The starting design is an antibody Fv modelled against an Abi-like protein from Pedobacter nyackensis.

Target: MCFELLTIGEMSHLYRGLKNNSDKKRIADFFELHPTVFTSWLHTLTYVRNICAHHSRLWNRDLAIEPELLIKPKGNWITTRYENNKRVFYFLCVLRYLLNRANPNNTMQTKIENLFLKYPTIPIKFLGIPSDGNGNLLNWKLEKIWQ

Starting design: VH: QVQLVQSGAEVKKPGSSVKVSCKASGYDILQSKMHWVRQAPGQGLEWIGYILPYNGDAEYNQKFKDKATITADESTNTAYMELSSLRSEDTAVYYCARNGPGLDYWGQGTLVTVSS VL: DIQMTQSPSTLSASVGDRVTITCSASSSVEVVHWYQQKPGKAPKLLIYTNSYLKSGVPARFSGSGSGTEFTLTISSLQPDDFATYYCHQNDSSPYTFGQGTKVEVK

Antibody residues carry H: for heavy or L: for light and are numbered sequentially along each chain; unprefixed residues are the target's. The heavy chain lies mainly along the loop holding Glu66, Glu68, Leu69 and Ile71, reaching Arg81 and Glu83. The light chain meets Ala64, Ile65 and the helical residues Arg16, His43 and Tyr47. Every structure here is predicted, and each substitution's effect is inferred from a computed rating of the interface, not measured.

## Round 1: H:Y54N

H:Tyr54 in CDR-H2 rests against Leu69, Ile71, Arg81 and Glu83. What happens when it becomes the smaller asparagine? Predicted binding is about the same, so the starting design remains the running best. Asparagine keeps the Leu69 contact and forms a backbone hydrogen bond with Arg81, which may offset the lost packing.

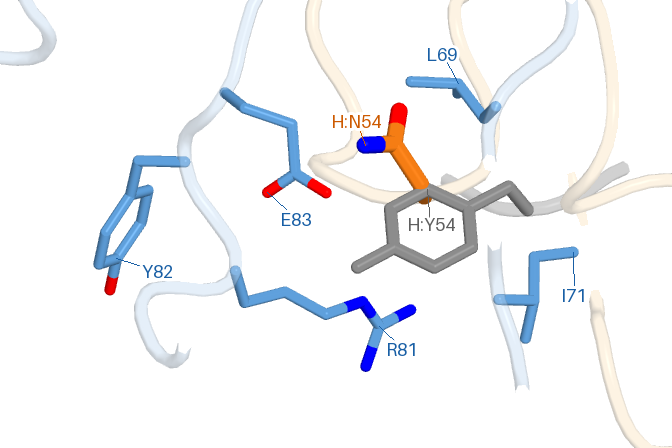
H:Y54N beside Leu69, Ile71 and Arg81, with the old side chain gray, the new one orange and target residues blue. Here and below, any dashes link polar atoms that lie close in one sampled model; the discussion ignores those that don't recur across predictions.

## Round 2: H:K33R

H:Lys33 in CDR-H1 makes a salt bridge with Glu66. Does it matter which positive residue sits here? With arginine, predicted binding is much stronger, and this becomes the running best. The bridge persists, joined by hydrogen bonds to Asn84 and Asn85 and packing against Lys86, while H:Asn99 also bonds to Glu66. Arginine's broad guanidinium group, with several hydrogen-bond donors, probably lets it engage both loop segments at once.

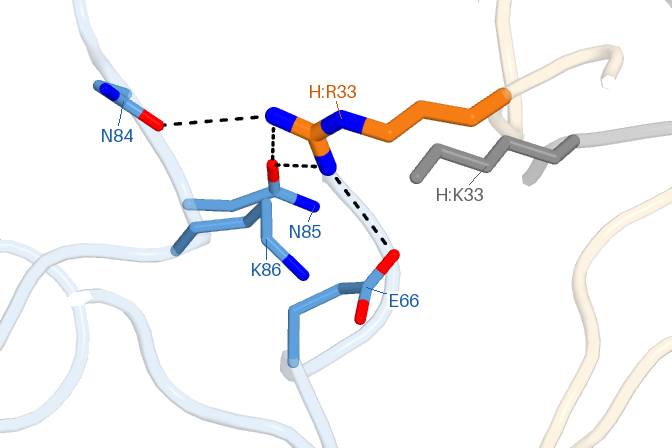
H:K33R with Glu66, Asn84, Asn85 and Lys86.

## Round 3: H:L52W

H:Leu52 in CDR-H2 leans on Leu69. How does tryptophan fare there? The variant is predicted to bind far worse and is dropped. Its placement is too uncertain to read contacts from, though the large indole may simply not fit.

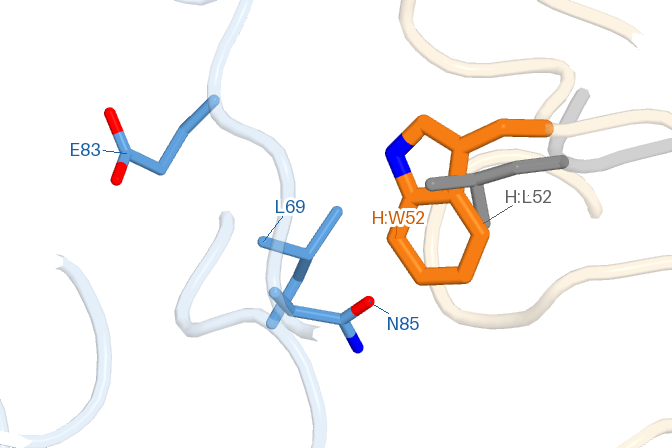
H:L52W near Leu69, Glu83 and Asn85.

## Round 4: H:S32N/L:D91Q

H:Ser32 in CDR-H1 has no consistent partner, while L:Asp91 in CDR-L3 forms a salt bridge with Arg61. What do two neutral amides do? The pair gives a better predicted binder and is carried forward. H:Asn32 grazes Glu68, and L:Gln91 brushes Arg61 and Ala64. Nearby, H:Asp28 and H:Leu30 gain packing on Ile71, and H:Glu59 no longer sits close to the like-charged Asp62. These shifts may outweigh the lost bridge, but neither substitution can be credited alone.

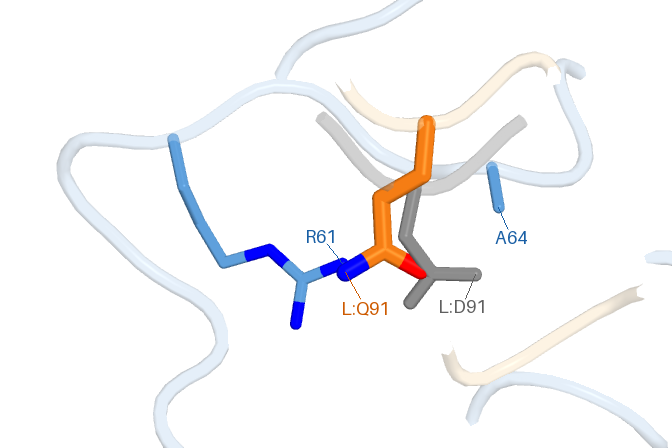
L:D91Q with Arg61 and Ala64.

## Round 5: H:R33H/L:Y48N

H:Arg33 engages Glu66, Asn85 and Lys86, and the framework residue L:Tyr48 lies against His43. Can shorter polar residues do these jobs? Predicted binding is much weaker, and both are discarded. H:His33 hydrogen-bonds to Glu66 but lacks the salt bridge and the Asn85 bond, and L:Asn48 trades packing for a hydrogen bond to His43. Either loss could be responsible.

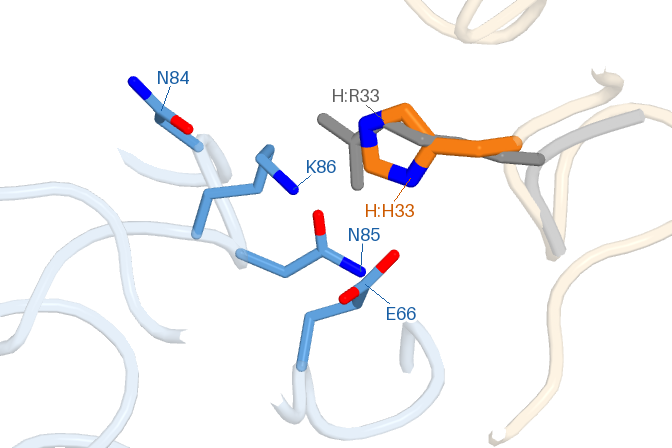
H:R33H with Glu66, Asn85 and Lys86.

## Round 6: H:Y50F/L:Y48K

H:Tyr50 in CDR-H2 hydrogen-bonds to Lys86, and L:Tyr48 contacts His43. What follows from replacing both tyrosines? The design is far inferior by the score and is set aside. Neither new residue holds a steady contact, and L:Thr49 loses its bond to His43. Phenylalanine lacks the bonding hydroxyl, and lysine may be ill suited to a spot near Arg16.

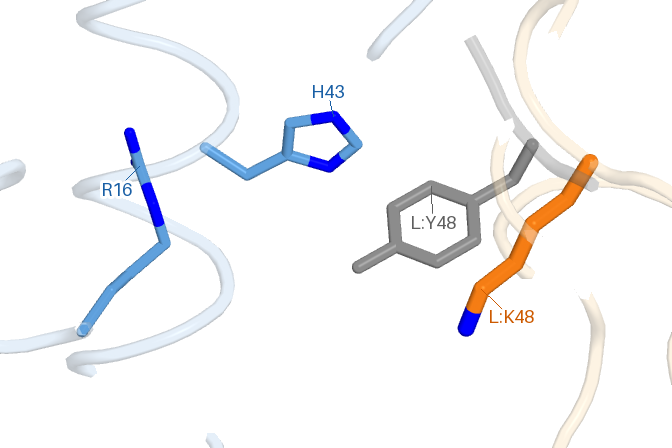
L:Y48K near Arg16 and His43.

## Round 7: L:Y48W/L:N90Y

L:Tyr48 sits on His43, while L:Asn90 in CDR-L3 only skims Ala64. What does extra aromatic bulk bring? This version is predicted to bind worse and is not kept. L:Trp48 reaches both Arg16 and His43, and L:Tyr90 packs on Ala64 and bonds to Glu66. However, L:Thr49 loses His43 and L:Glu30 loses Ile51, suggesting that the larger rings displace their neighbours.

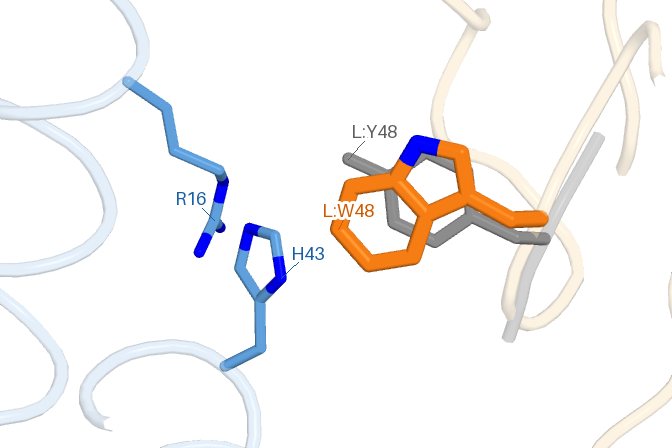
L:Y48W with Arg16 and His43.

## Round 8: H:R33K/L:S93T

H:Arg33 links Glu66 with Asn85, whereas L:Ser93 in CDR-L3 has no stable contact. How do two conservative swaps turn out? They make a poorer predicted binder, so the running best stands. L:Thr93 finds no partner either. H:Lys33 keeps the salt bridge but gives up the Asn85 bond and Lys86 packing, consistent with round 2's hint that charge is only part of arginine's contribution.

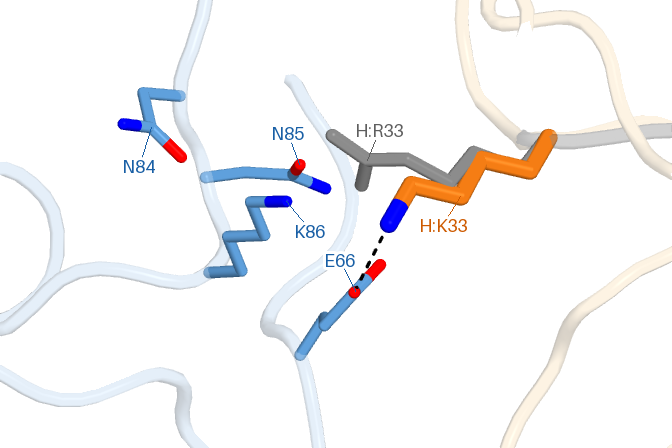
H:R33K with Glu66, Asn85 and Lys86.

## Round 9: H:Q31V/L:Y52D

H:Gln31 in CDR-H1 touches Glu68 and Ile71, and L:Tyr52 in CDR-L2 touches Arg16 and His43. What changes with valine and aspartate? Predicted binding holds roughly level, and the pair is not adopted. Valine packs against the same partners, while aspartate exchanges ring packing for a salt bridge to Arg16, perhaps an even trade.

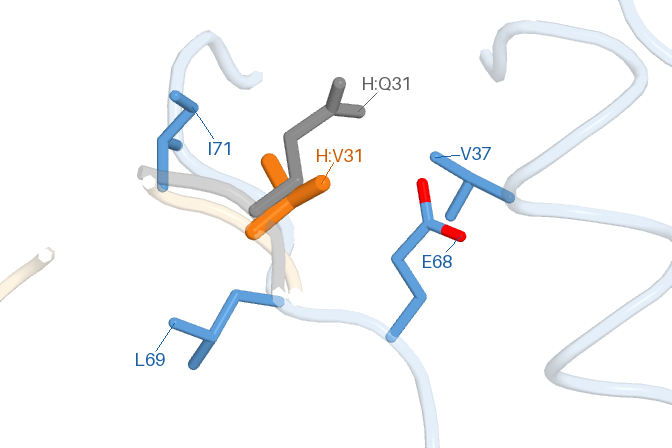
H:Q31V beside Glu68, Leu69 and Ile71.

## Round 10: L:T49L

L:Thr49 in CDR-L2 hydrogen-bonds to His43 and packs against both it and Ile65. How does a purely hydrophobic side chain compare? Predicted binding is weaker, so threonine stays. Leucine retains only Ile65, and H:Pro101 also loses His43. Threonine's compact shape and hydroxyl probably both help it fit against the histidine.

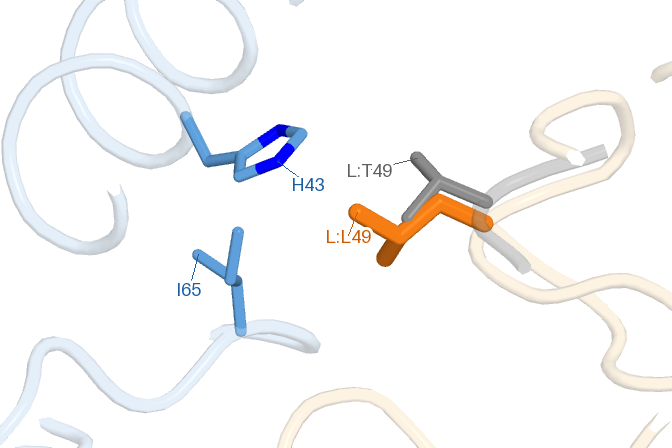
L:T49L with His43 and Ile65.

## Round 11: L:E30Y/L:T49Q

L:Glu30 in CDR-L1 bonds to Tyr47, packs on Tyr47 and Ile51, and pairs with Arg61; L:Thr49 holds His43 and Ile65. What do larger, uncharged replacements do? The result is inferior by the score and is left behind. L:Tyr30 contacts Tyr47, Ala64 and Ile65 and bonds to Asn50, but cannot make the salt bridge. L:Gln49 bonds to His43 without packing on it. Either shortfall may outweigh the new contacts.

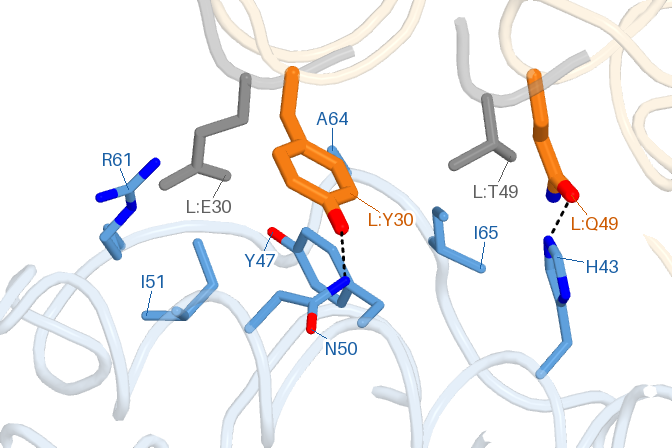
L:E30Y/L:T49Q among His43, Tyr47, Asn50, Arg61 and Ile65.

## Round 12: L:Y52A/L:N90T

L:Tyr52 lies against Arg16 and His43, and L:Asn90 just reaches Ala64. What is the effect of alanine and threonine? The design is predicted to bind about as well, leaving the running best unchanged. Alanine barely meets Arg16, while threonine bonds to the Ala64 backbone. Either the ring contributes little or the new bond compensates.

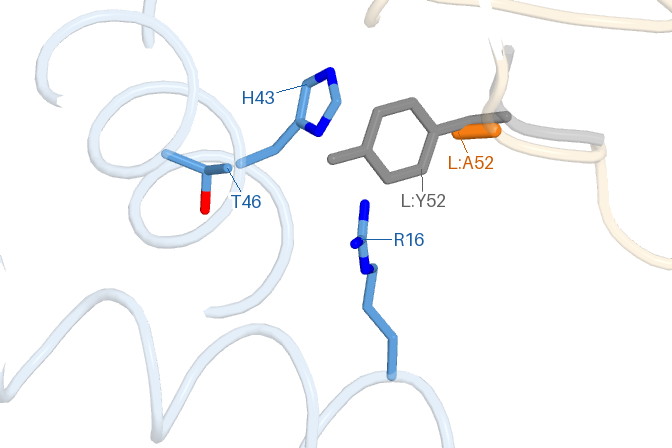
L:Y52A near Arg16, His43 and Thr46.

## Round 13: H:L52G/H:Y54L

Both H:Leu52 and H:Tyr54 touch Leu69; the tyrosine also meets Ile71, Arg81 and Glu83. How does CDR-H2 respond to trimming both? Predicted binding hardly moves, and neither substitution is retained. Glycine loses contact, but H:Leu54 and H:Pro53 cover Leu69, and the backbone bond to Arg81 survives. As in round 1, the aromatic ring appears replaceable.

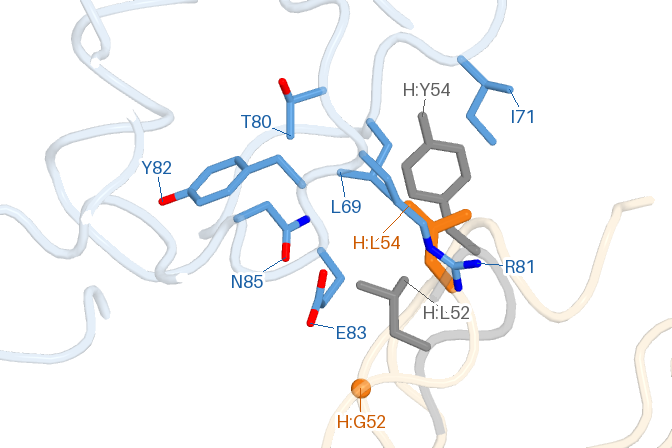
H:L52G/H:Y54L with Leu69, Ile71, Arg81 and Glu83.

## Round 14: L:Y52H/L:N90D

L:Tyr52 again starts on Arg16 and His43, with L:Asn90 at the edge of Ala64. What about histidine and aspartate? This is a far poorer predicted binder and goes no further. Histidine bonds to Arg16, and aspartate grazes Ala64 and Lys86. These contacts do not explain so large a drop, though an added negative charge near Glu66 is one possibility.

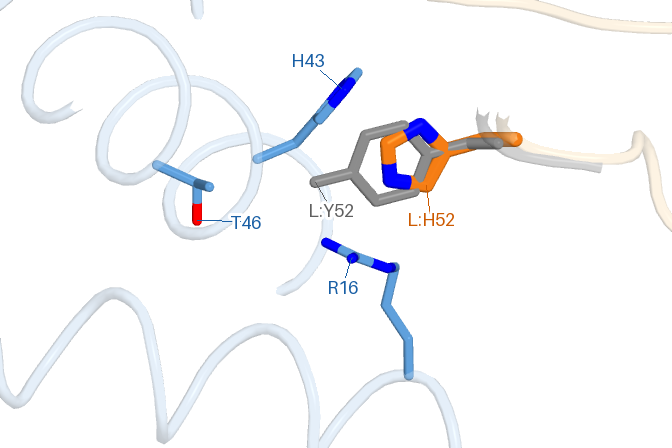
L:Y52H near Arg16, His43 and Thr46.

## Round 15: L:E30W/L:T49K

L:Glu30 engages Tyr47, Ile51 and Arg61, while L:Thr49 engages His43 and Ile65. How do tryptophan and lysine perform here? Predicted binding is far weaker, and the running best is kept. No reliable arrangement emerges, so the cause is uncertain, but both substitutions add bulk and remove a group that was hydrogen-bonded to the target.

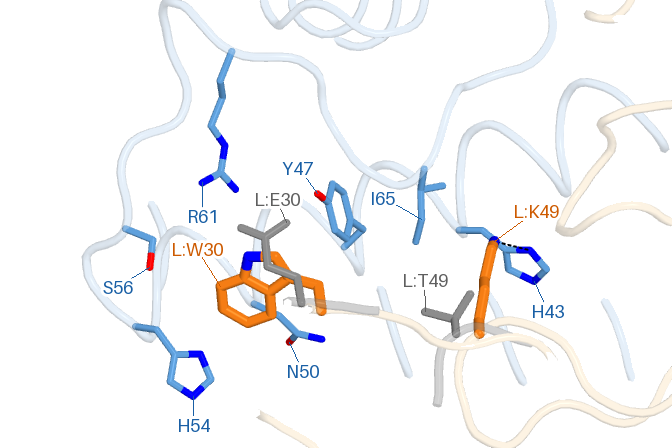
L:E30W/L:T49K near His43, Tyr47, Arg61 and Ile65.

## Round 16: H:A58T/H:P101T

H:Ala58 in CDR-H2 has no regular contact, and H:Pro101 in CDR-H3 rests on His43. What comes of threonine at both? The design is superior by the score and becomes the running best. H:Thr58 still has no partner, and H:Thr101 still packs on His43. Elsewhere, H:Gln31 and H:Asn55 gain bonds to the backbones of Leu69 and Arg81, while H:Glu74 loses a salt bridge to Arg81. Both new bonds also appeared in round 10's weaker design, so contacts alone do not explain the gain.

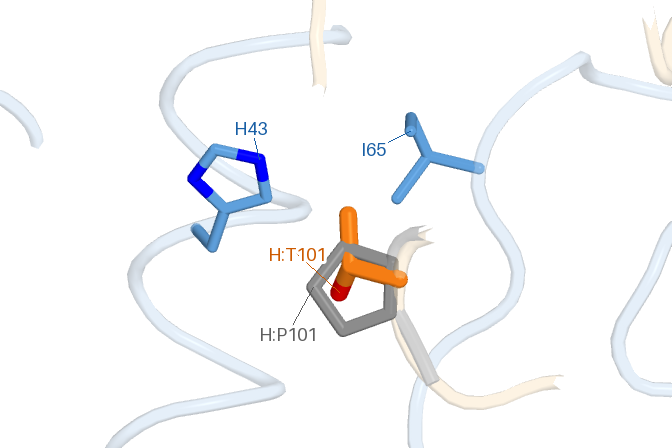
H:P101T with His43 and Ile65.

## Round 17: H:N55D/L:E30P

H:Asn55 in CDR-H2 bonds to the backbones of Arg81 and Glu83, and L:Glu30 holds Tyr47, Ile51 and Arg61. Where do aspartate and proline lead? The variant is predicted to bind much worse and is rejected. Its position on the target is unresolved. Plausibly, aspartate misses the amide's hydrogen-bond donor and repels Glu83, or proline's inability to pair with Arg61 is to blame.

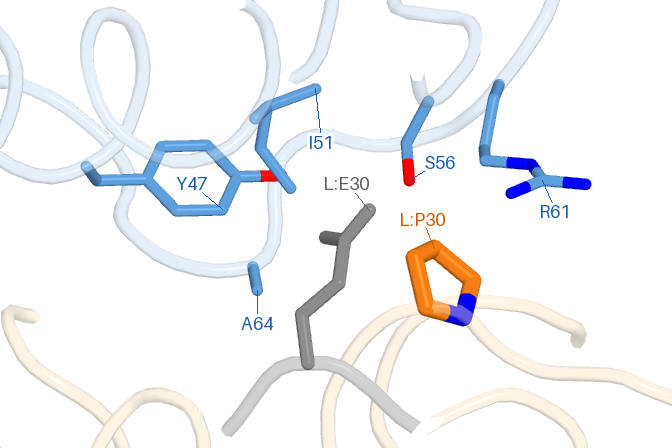
L:E30P near Tyr47, Ile51 and Arg61.

## What the predictions favor

The best design comes from round 16 and carries H:S32N/H:K33R/H:A58T/H:P101T/L:D91Q. Its interface is modelled with confidence, and its predicted binding is much stronger than the start's.

Final design: VH: QVQLVQSGAEVKKPGSSVKVSCKASGYDILQNRMHWVRQAPGQGLEWIGYILPYNGDTEYNQKFKDKATITADESTNTAYMELSSLRSEDTAVYYCARNGTGLDYWGQGTLVTVSS VL: DIQMTQSPSTLSASVGDRVTITCSASSSVEVVHWYQQKPGKAPKLLIYTNSYLKSGVPARFSGSGSGTEFTLTISSLQPDDFATYYCHQNQSSPYTFGQGTKVEVK

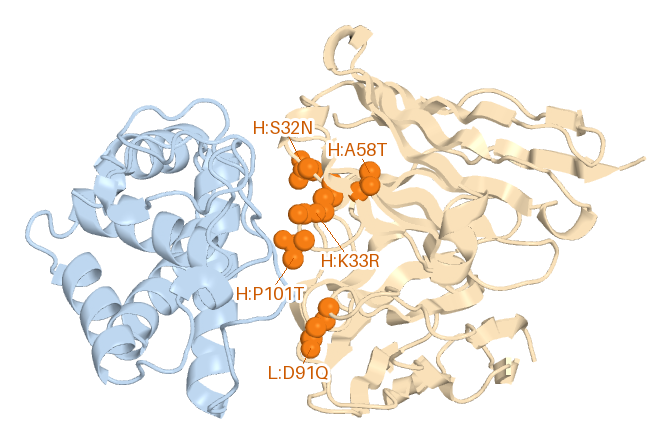
The whole final complex, with the target pale blue, the binder pale orange and side chains that differ from the start as orange spheres.

Most clearly, the predictions favor H:Arg33, which pairs with Glu66 while reaching Asn85 and Lys86. Around it, the amides H:Gln31 and H:Asn32 bond to Glu68, H:Asn99 to Glu66, and H:Asn55 to the Arg81 and Glu83 backbones. Leu69 and Ile71 take hydrophobic cover from H:Leu30, H:Leu52 and H:Tyr54, with room for smaller residues at the latter two.

His43 seems to suit compact threonines at L:49 and H:101 alongside the ring of L:Tyr48, while Tyr47 and Arg61 suit the acidic L:Glu30. The evidence for most of these comes from paired substitutions and is less certain. H:31, H:54 and L:52 appear more tolerant of change.

The predictions argue against tryptophan at H:52 and leucine at L:49, and more tentatively against replacing L:Tyr48 or L:Glu30 or putting aspartate at H:55 or L:90. Above all, they discourage new contacts that come at the expense of those already holding Glu66, His43 and Tyr47.